Let's begin with the surface that the binder covered: a largely helical patch on 4a-hydroxytetrahydrobiopterin dehydratase from Limnobacter, hydrophobic in the middle and polar around the rim. The binder was a nanobody of 113 residues. Every structure here was computed, and every verdict on binding was inferred from those models, with nothing measured.

Here is the target: MKTPRPPSDWEGEKCRHITAKDQWSLSEIQAQLALFDGWSVQTSAQEGKALSLWRSWQPGQFGAVKAMVDCTCQLADQEDHHPEVTFSYGAIEVHWSTHSAGGISDNDWICAAKLDRLFKGLNSVET

And here is the starting nanobody: QVQLQESGGGLVQPGGSLRLSCAASGTISSLNGMGWYRQAPGKERELVASILGPDFKVYAESVEGRFTISRDNVKNTLYLQMNSLKPEDTAMYYCRDLLRDSWGQGTQVTVSS

Predicted structure:
């Protein structure tokens, strides 16, 4: 049983090679999510299967959205772990998952924590 | 890998100004995802300002309107212009690469009569 860890612990790690043995259970994910404000788990219609960890931001202008997409892409290349990103004029949504785990792994928490570090304070967008 | 070197700290009177510099070396690329942090005695490091894109900057409430983060891509240097300095701005100021999680060694800013 995995013990929940704060985002500050996760952001100090590096993504690594992941196999199916490294998959997080939904109950473990829910416990960990209590420490990850703004993040949610997407699940399949057949309960018990986590598909992704996701969060959205609404900076309200496309210049900010473009900057956030670019930073997300740079993080993904740095960690060699890549998300699905959906964005529009004033919003961005980022999904982390680990195909080799068949769901959620440590790499998804690492990248979520690092992305939160990058986007700290963005509830107040500079205009 | 990126190496960061701060400069420009010193002693200044209240109401004065300082300009901090952070020279980035190693891989020459974008200075996006960079920021300034500070640590006052007895406190944790806190974000002062970050730059995420050419026109996208974030400031702590306590410094907004007084501090300006900027970059010079030719010199590969990040700046923090600090105006209207107050004694509570006294701290060690650090440059940080938020993407690669690297820190400079810091530069001391002391605001005192």
């Amino acid at each position: 049983m995995k013990t929940p860890r704060p985002p500050s612990d996760w952001e100090g790690e590096k993504c690594r090679h992941i196999t199916a043995k490294d998959q997080w259970s939904l109950s473990e994910i829910q416990a960990q999510l209590a420490l990850f404000d703004g993040w949610s788990v997407q699940t399949s219609a057949q309960e018990g299967k986590a598909l992704s960890l996701w969060r959205s931001w609404q900076p309200g202008q496309f210049g900010a959205v473009k900057a956030m997409v670019d930073c997300t892409c740079q993080l993904a290349d740095q960690e060699d772990h890549h998300p699905e990103v959906t964005f529009s004029y004033g919003a961005i949504e980022v999904h982390w998952s680990t195909h080799s785990a068949g769901g959620i792994s440590d790499n998804d928490w690492i990248c979520a924590a690092k992305l939160d570090r990058l986007f700290k304070g963005l509830n107040s967008v500079e205009t | 890998q990126v190496q960061l070197q701060e400069s420009g700290g010193g002693l200044v009177q209240p109401g004065g100004s300082l300009r901090l510099s952070c020279a980035a070396s190693g891989t020459i690329s974008s200075l996006n995802g960079m920021g300034w942090y500070r640590q006052a005695p007895g406190k944790e490091r806190e974000l002062v300002a970050s730059i995420l894109g050419p026109d996208f900057k974030v400031y702590a409430e306590s410094v907004e309107g007084r501090f300006t983060i900027s970059r010079d891509n030719v010199k590969n240097t990040l700046y923090l212009q600090m105006n209207s300095l107050k004694p509570e701005d006294t701290a060690m100021y650090y440059c940080r690469d938020l993407l690669r999680d690297s820190w400079g060694q810091g530069t001391q800013v002391t605001v005192s009569s």

Numbering runs sequentially along each chain, with no antibody scheme. At the outset, the binder's CDR2 laid Leu52 against the target's Cys71 and Phe119, and Val58 against Gly121 and Leu122. From CDR3, Leu99 rested on the target's Gln74, Leu75 and Leu118, while Asp101 formed a salt bridge with its Arg117. A script chose the mutations, and each mutant was built from, and compared with, the best design so far.

The N32Y+F56V mutant probably bound the target better, going by the prediction. In CDR2, Phe56 had covered the target's Ala64, Ala67, Met68 and Leu122, whereas the smaller valine reached only the alanines. In CDR1, Asn32 had grazed the target's Gln74, and tyrosine found no steady partner. Those contacts didn't explain the gain, but both mutations were carried forward.

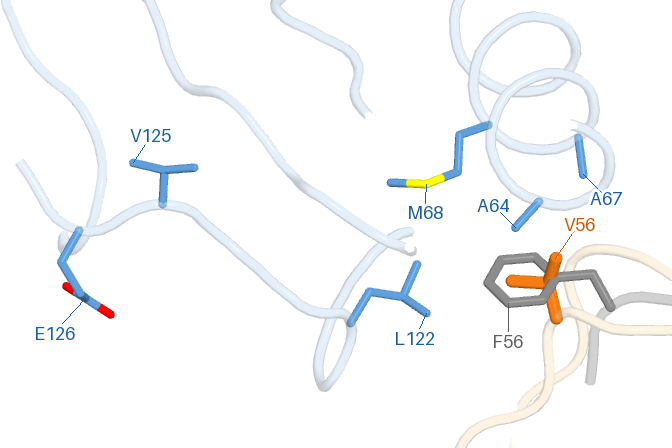
F56V beside the target's Ala64, Ala67, Met68 and Leu122, with the old side chain in gray, the new one in orange and target residues in blue. The close-ups each come from a single predicted structure, whose polar contacts are dashed; the text counts only contacts that most of the models share.

With S30H+R100Q, the predicted interaction was essentially unaffected. Histidine in CDR1 settled against the target's Gln74, which serine had only brushed, and glutamine in CDR3 stayed as marginal to the target's Gln78 as arginine had been. Both positions seemed peripheral, and neither mutation was kept.

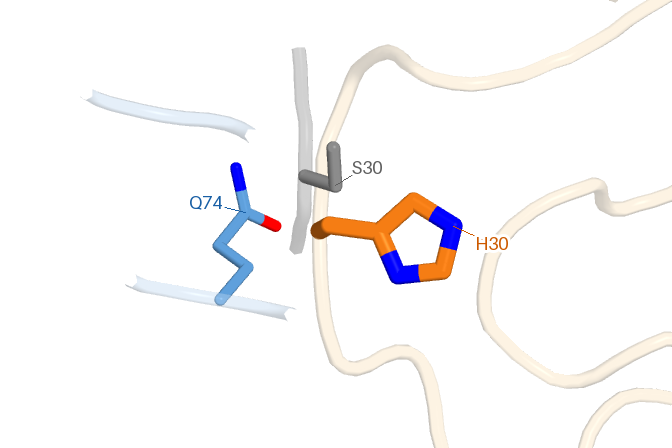
S30H next to the target's Gln74.

Here was the takeaway for L98Y+R100K: predicted binding deteriorated sharply. The binder's Leu98 had leaned on the target's Arg117 and made a backbone hydrogen bond to it, but the mutant could not be placed with confidence. Since position 100 had just tolerated glutamine, I'd suspect the bulky tyrosine, though the pair wasn't separated.

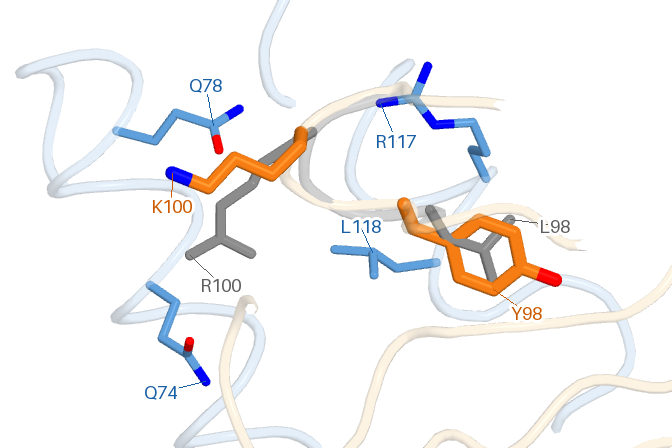
L98Y+R100K laid onto the earlier design's pose, with the target's Gln74, Gln78, Arg117 and Leu118.

With L52F, the modelled association seemed to deteriorate. Phenylalanine touched the same target residues as leucine had: Cys71, Leu118 and Phe119. The contacts therefore offered no explanation, though a rigid ring may have fitted this hydrophobic spot less comfortably. Leucine stayed.

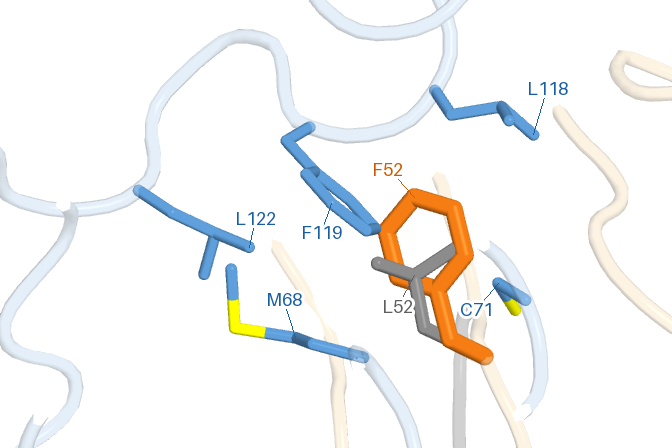
L52F among the target's Met68, Cys71, Leu118, Phe119 and Leu122.

The S30R+L98I mutant was predicted to bind about as well as the best design so far. Arginine at binder position 30 made no lasting contact. Isoleucine at 98 preserved the packing and backbone hydrogen bond with the target's Arg117 and also reached Leu118. A similarly sized aliphatic residue was apparently acceptable there, but the pair wasn't adopted.

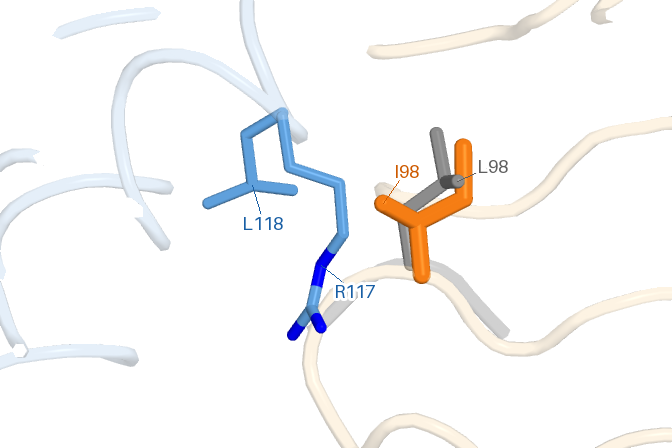
L98I beside the target's Arg117 and Leu118.

The G53N+L99Y mutant probably bound worse, according to the model. Asparagine in CDR2 merely skimmed the target's Gly63 and Ala67. Tyrosine at 99 kept leucine's partners and added packing on the target's Cys71 and Gln78, but the backbone hydrogen bond to Gln78 disappeared. The ring may have nudged CDR3 out of position, although either mutation could have contributed.

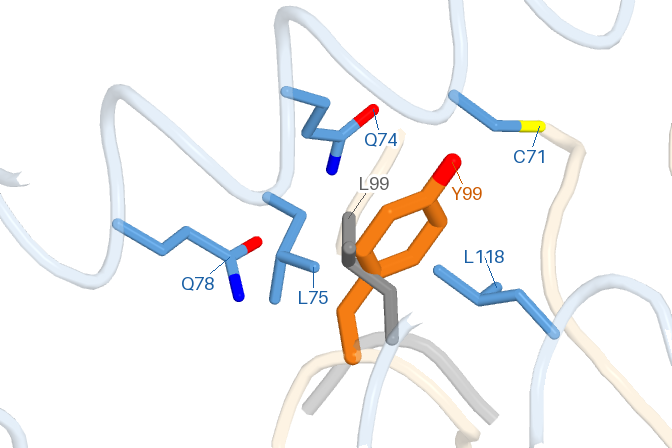
L99Y with the target's Cys71, Gln74, Leu75, Gln78 and Leu118.

The predicted interaction benefited from G33A. The added methyl group in CDR1 only lightly met the target's Cys71 and Leu118, but look at its neighbor: the binder's Tyr32 now packed on the target's Asp70 and Cys71 and hydrogen-bonded to Asp70. Alanine is less flexible than glycine, so it plausibly steadied the loop in a useful shape. This became the best design so far.

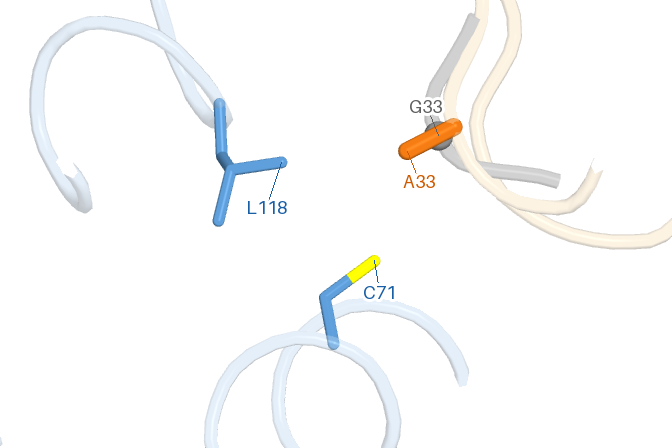
G33A near the target's Cys71 and Leu118.

For S50L+L98F, the takeaway was a steep fall in predicted binding. Ser50 in CDR2 had made no steady target contact, while Leu98 had supplied the backbone hydrogen bond to the target's Arg117. No reliable complex emerged. This echoed the earlier aromatic residue at 98, but enlarging position 50 could also have disturbed the nanobody.

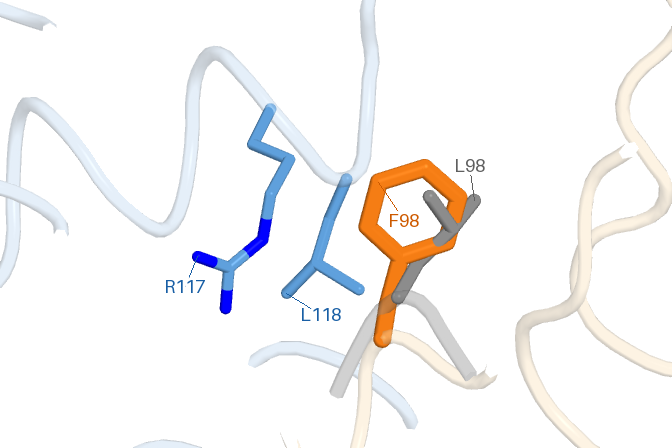
L98F laid onto the earlier design's pose, beside the target's Arg117 and Leu118.

With A33N+V58I, the computed association seemed to deteriorate badly. Isoleucine kept valine's contacts with the target's Gly121 and Leu122. Asparagine pressed on the target's Leu118, and the binder's Tyr32 lost its packing on Asp70 and Cys71. A larger, polar side chain against a hydrophobic surface may have displaced CDR1. Alanine and valine stayed.

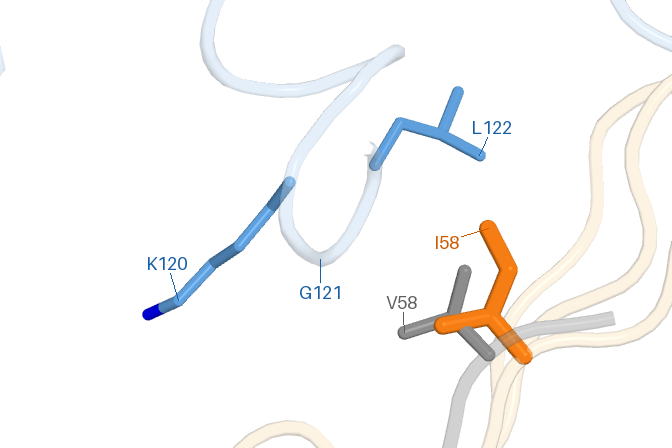
V58I beside the target's Lys120, Gly121 and Leu122.

The L52F+D101Y mutant was predicted to bind far worse. The model gave it no trustworthy placement. Phenylalanine at binder position 52 had already been unfavorable alone, and tyrosine at 101 removed the negative charge that paired with the target's Arg117. Giving up that salt bridge plausibly deepened the loss.

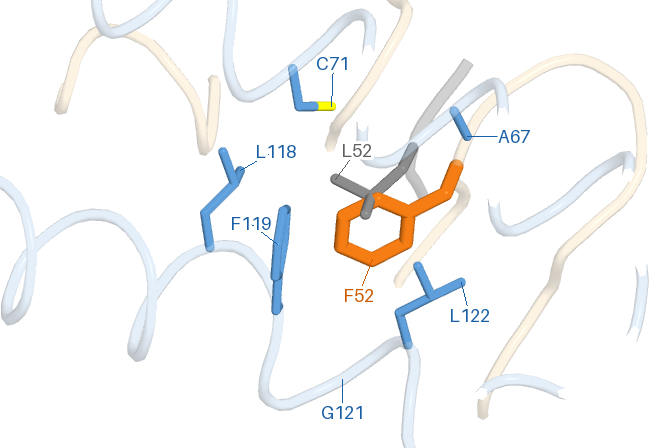
L52F with the target's Ala67, Cys71, Leu118, Phe119, Gly121 and Leu122.

The Y32F+L99K mutant probably bound far worse too, as modelled. Its position on the target was left uncertain. Phenylalanine lacked the hydroxyl with which the binder's Tyr32 could hydrogen-bond to the target's Asp70, and lysine brought a charge where Leu99 had met the target's Leu75 and Leu118. Burying that charge seemed the likelier problem, but that was an inference.

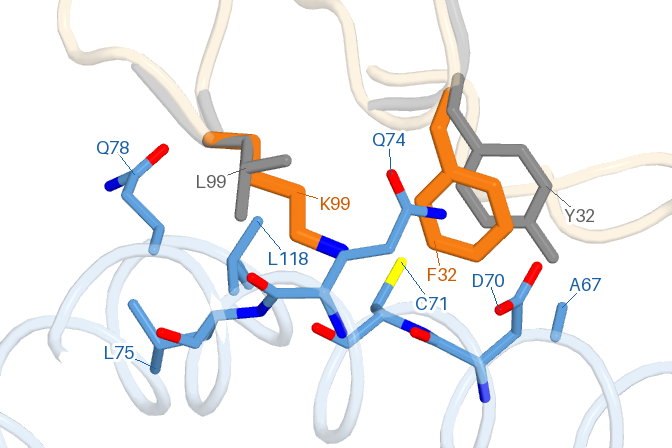
Y32F+L99K laid onto the earlier design's pose, with target residues including Asp70, Cys71, Gln74, Leu75 and Leu118.

The predicted interaction suffered with L52I+L99H. Isoleucine retained the target's Cys71 and Phe119 and added Ala67. Histidine kept all of leucine's contacts, including the backbone hydrogen bond to Gln78, and added packing and a hydrogen bond at the target's Cys71. So the contacts didn't account for the decline; perhaps these shapes, or histidine's polarity, suited the surface less well. Both leucines remained.

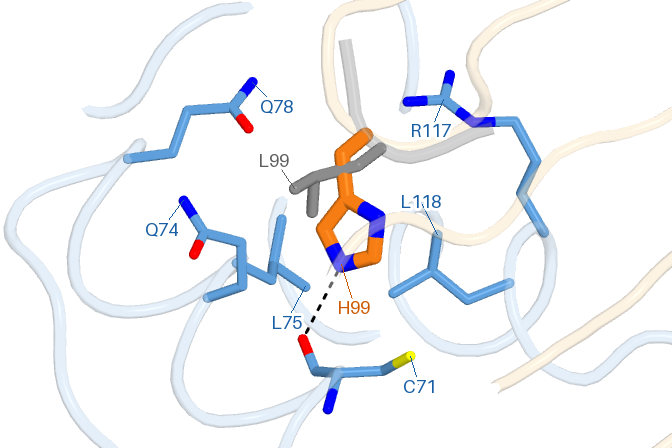
L99H among the target's Cys71, Gln74, Leu75, Gln78, Arg117 and Leu118.

Here was the takeaway for Y32L+G53Y: predicted binding improved. Leucine at binder position 32 gave up the hydrogen bond to the target's Asp70, but packed on Asp70, Cys71 and now Gln74. Tyrosine at 53, like glycine, scarcely reached the target's Ala67. Snug packing at 32 may have mattered more than the hydrogen bond, though neither mutation was tested alone. Both went into the best design so far.

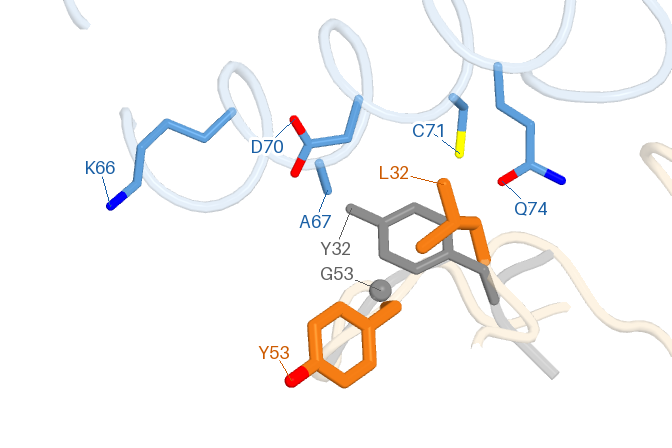
Y32L+G53Y with the target's Lys66, Ala67, Asp70, Cys71 and Gln74.

With L52N+V58G, the modelled association seemed to deteriorate severely. No convincing arrangement was found for the complex. Asparagine put a polar group where the binder's Leu52 had met the target's Cys71 and Phe119, and glycine removed the side chain that had covered Gly121 and Leu122. CDR2 had presumably lost much of its hydrophobic grip.

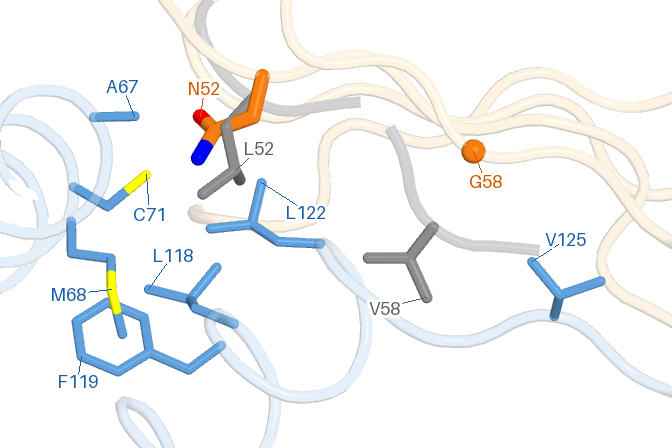
L52N+V58G with target residues including Cys71, Leu118, Phe119 and Leu122.

The V58I mutant was predicted to bind about as well as the best design so far. Isoleucine lay on the target's Gly121 and Leu122 just as valine did, and valine was retained. This also suggested that asparagine at 33 had driven the earlier loss with A33N+V58I, although the background had changed since.

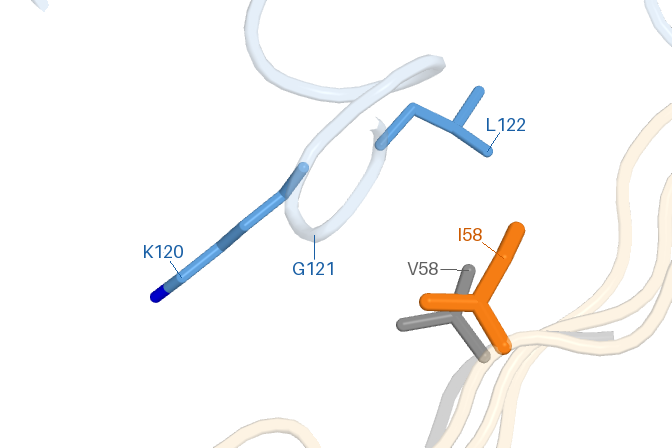
V58I next to the target's Lys120, Gly121 and Leu122.

The L99F mutant probably bound far worse, judging by the prediction. Phenylalanine still touched the target's Gln74, Leu75 and Leu118, but lost Cys71 and traded the backbone hydrogen bond to Gln78 for simple packing. The binder's Leu32 also came away from the target's Asp70. Here a single mutation suggested that hydrophobicity wasn't enough: this site appeared to need leucine's shape.

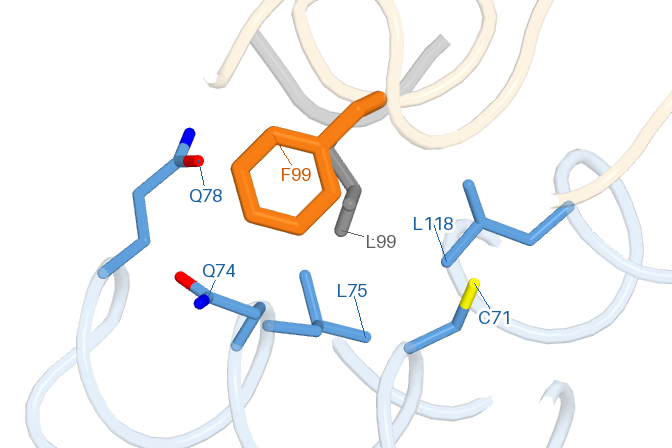
L99F among the target's Cys71, Gln74, Leu75, Gln78 and Leu118.

The computed interaction suffered with A33V. Valine packed against the target's Cys71 and Leu118, which alanine had only grazed, and the binder's Leu52 gained contacts with the target's Ala67 and Met68. More contact evidently didn't mean a better fit. I'd infer that there was room for a methyl group and little else, and alanine stayed.

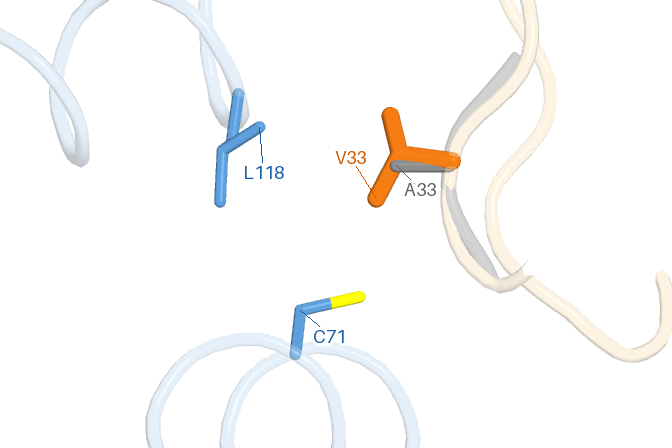
A33V beside the target's Cys71 and Leu118.

For A33I+R96G, the takeaway was that predicted binding deteriorated greatly. Isoleucine bore on the target's Leu118, while the binder's Leu32, Leu47 and Leu52 lost the target's Gln74, Lys120 and Cys71 respectively, despite new contacts elsewhere. Glycine in CDR3 removed Arg96's salt bridge to the target's Glu11, along with a possible repulsion from Arg117. Crowding and the lost salt bridge could both have contributed.

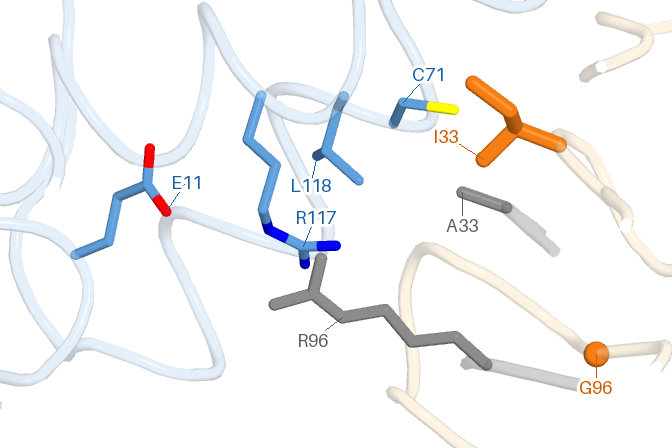
A33I+R96G with the target's Glu11, Cys71, Arg117 and Leu118.

So the best design overall carried N32L+G33A+G53Y+F56V. It was predicted to bind far better than the starting nanobody, with a confidently modelled interface.

Here is its sequence: QVQLQESGGGLVQPGGSLRLSCAASGTISSLLAMGWYRQAPGKERELVASILYPDVKVYAESVEGRFTISRDNVKNTLYLQMNSLKPEDTAMYYCRDLLRDSWGQGTQVTVSS

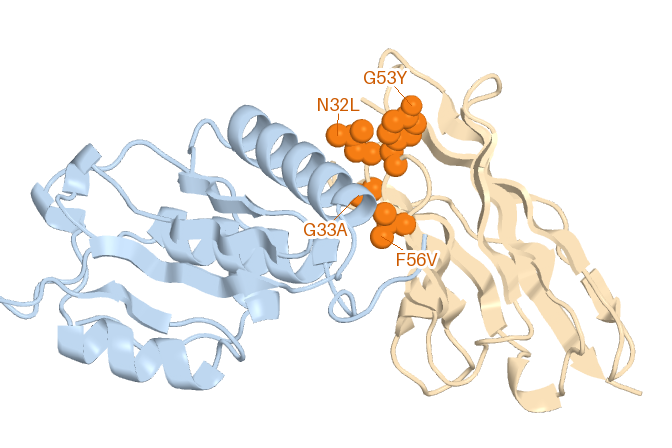
The whole final complex, with the target in pale blue, the binder in pale orange and the side chains that differ from the start as orange spheres.

What, then, did this target want? The predictions favored aliphatic side chains of the right size over its hydrophobic center. That meant the binder's Leu52 on the target's Cys71 and Phe119, and Leu99 on Cys71, Gln74, Leu75 and Leu118, with its backbone hydrogen bond to Gln78. In CDR1, they favored alanine at 33, beside a leucine at 32 lying across the target's Asp70, Cys71 and Gln74. Valine or isoleucine served at 58, over the target's Gly121 and Leu122, and leucine or isoleucine at 98, against its Arg117. Val56 and Tyr53 arrived in favorable pairs, so their own contributions remained unresolved.

At the rim, the favored design kept two salt bridges, from the binder's Asp101 to the target's Arg117 and from Arg96 to Glu11, though neither was tested alone. Binder positions 30 and 100 looked permissive. The predictions argued against aromatic rings at 52 and 99, anything larger than alanine at 33 and, less directly, rings at 98 or polar and charged groups in the hydrophobic center. On this surface, they favored a close fit over extra bulk.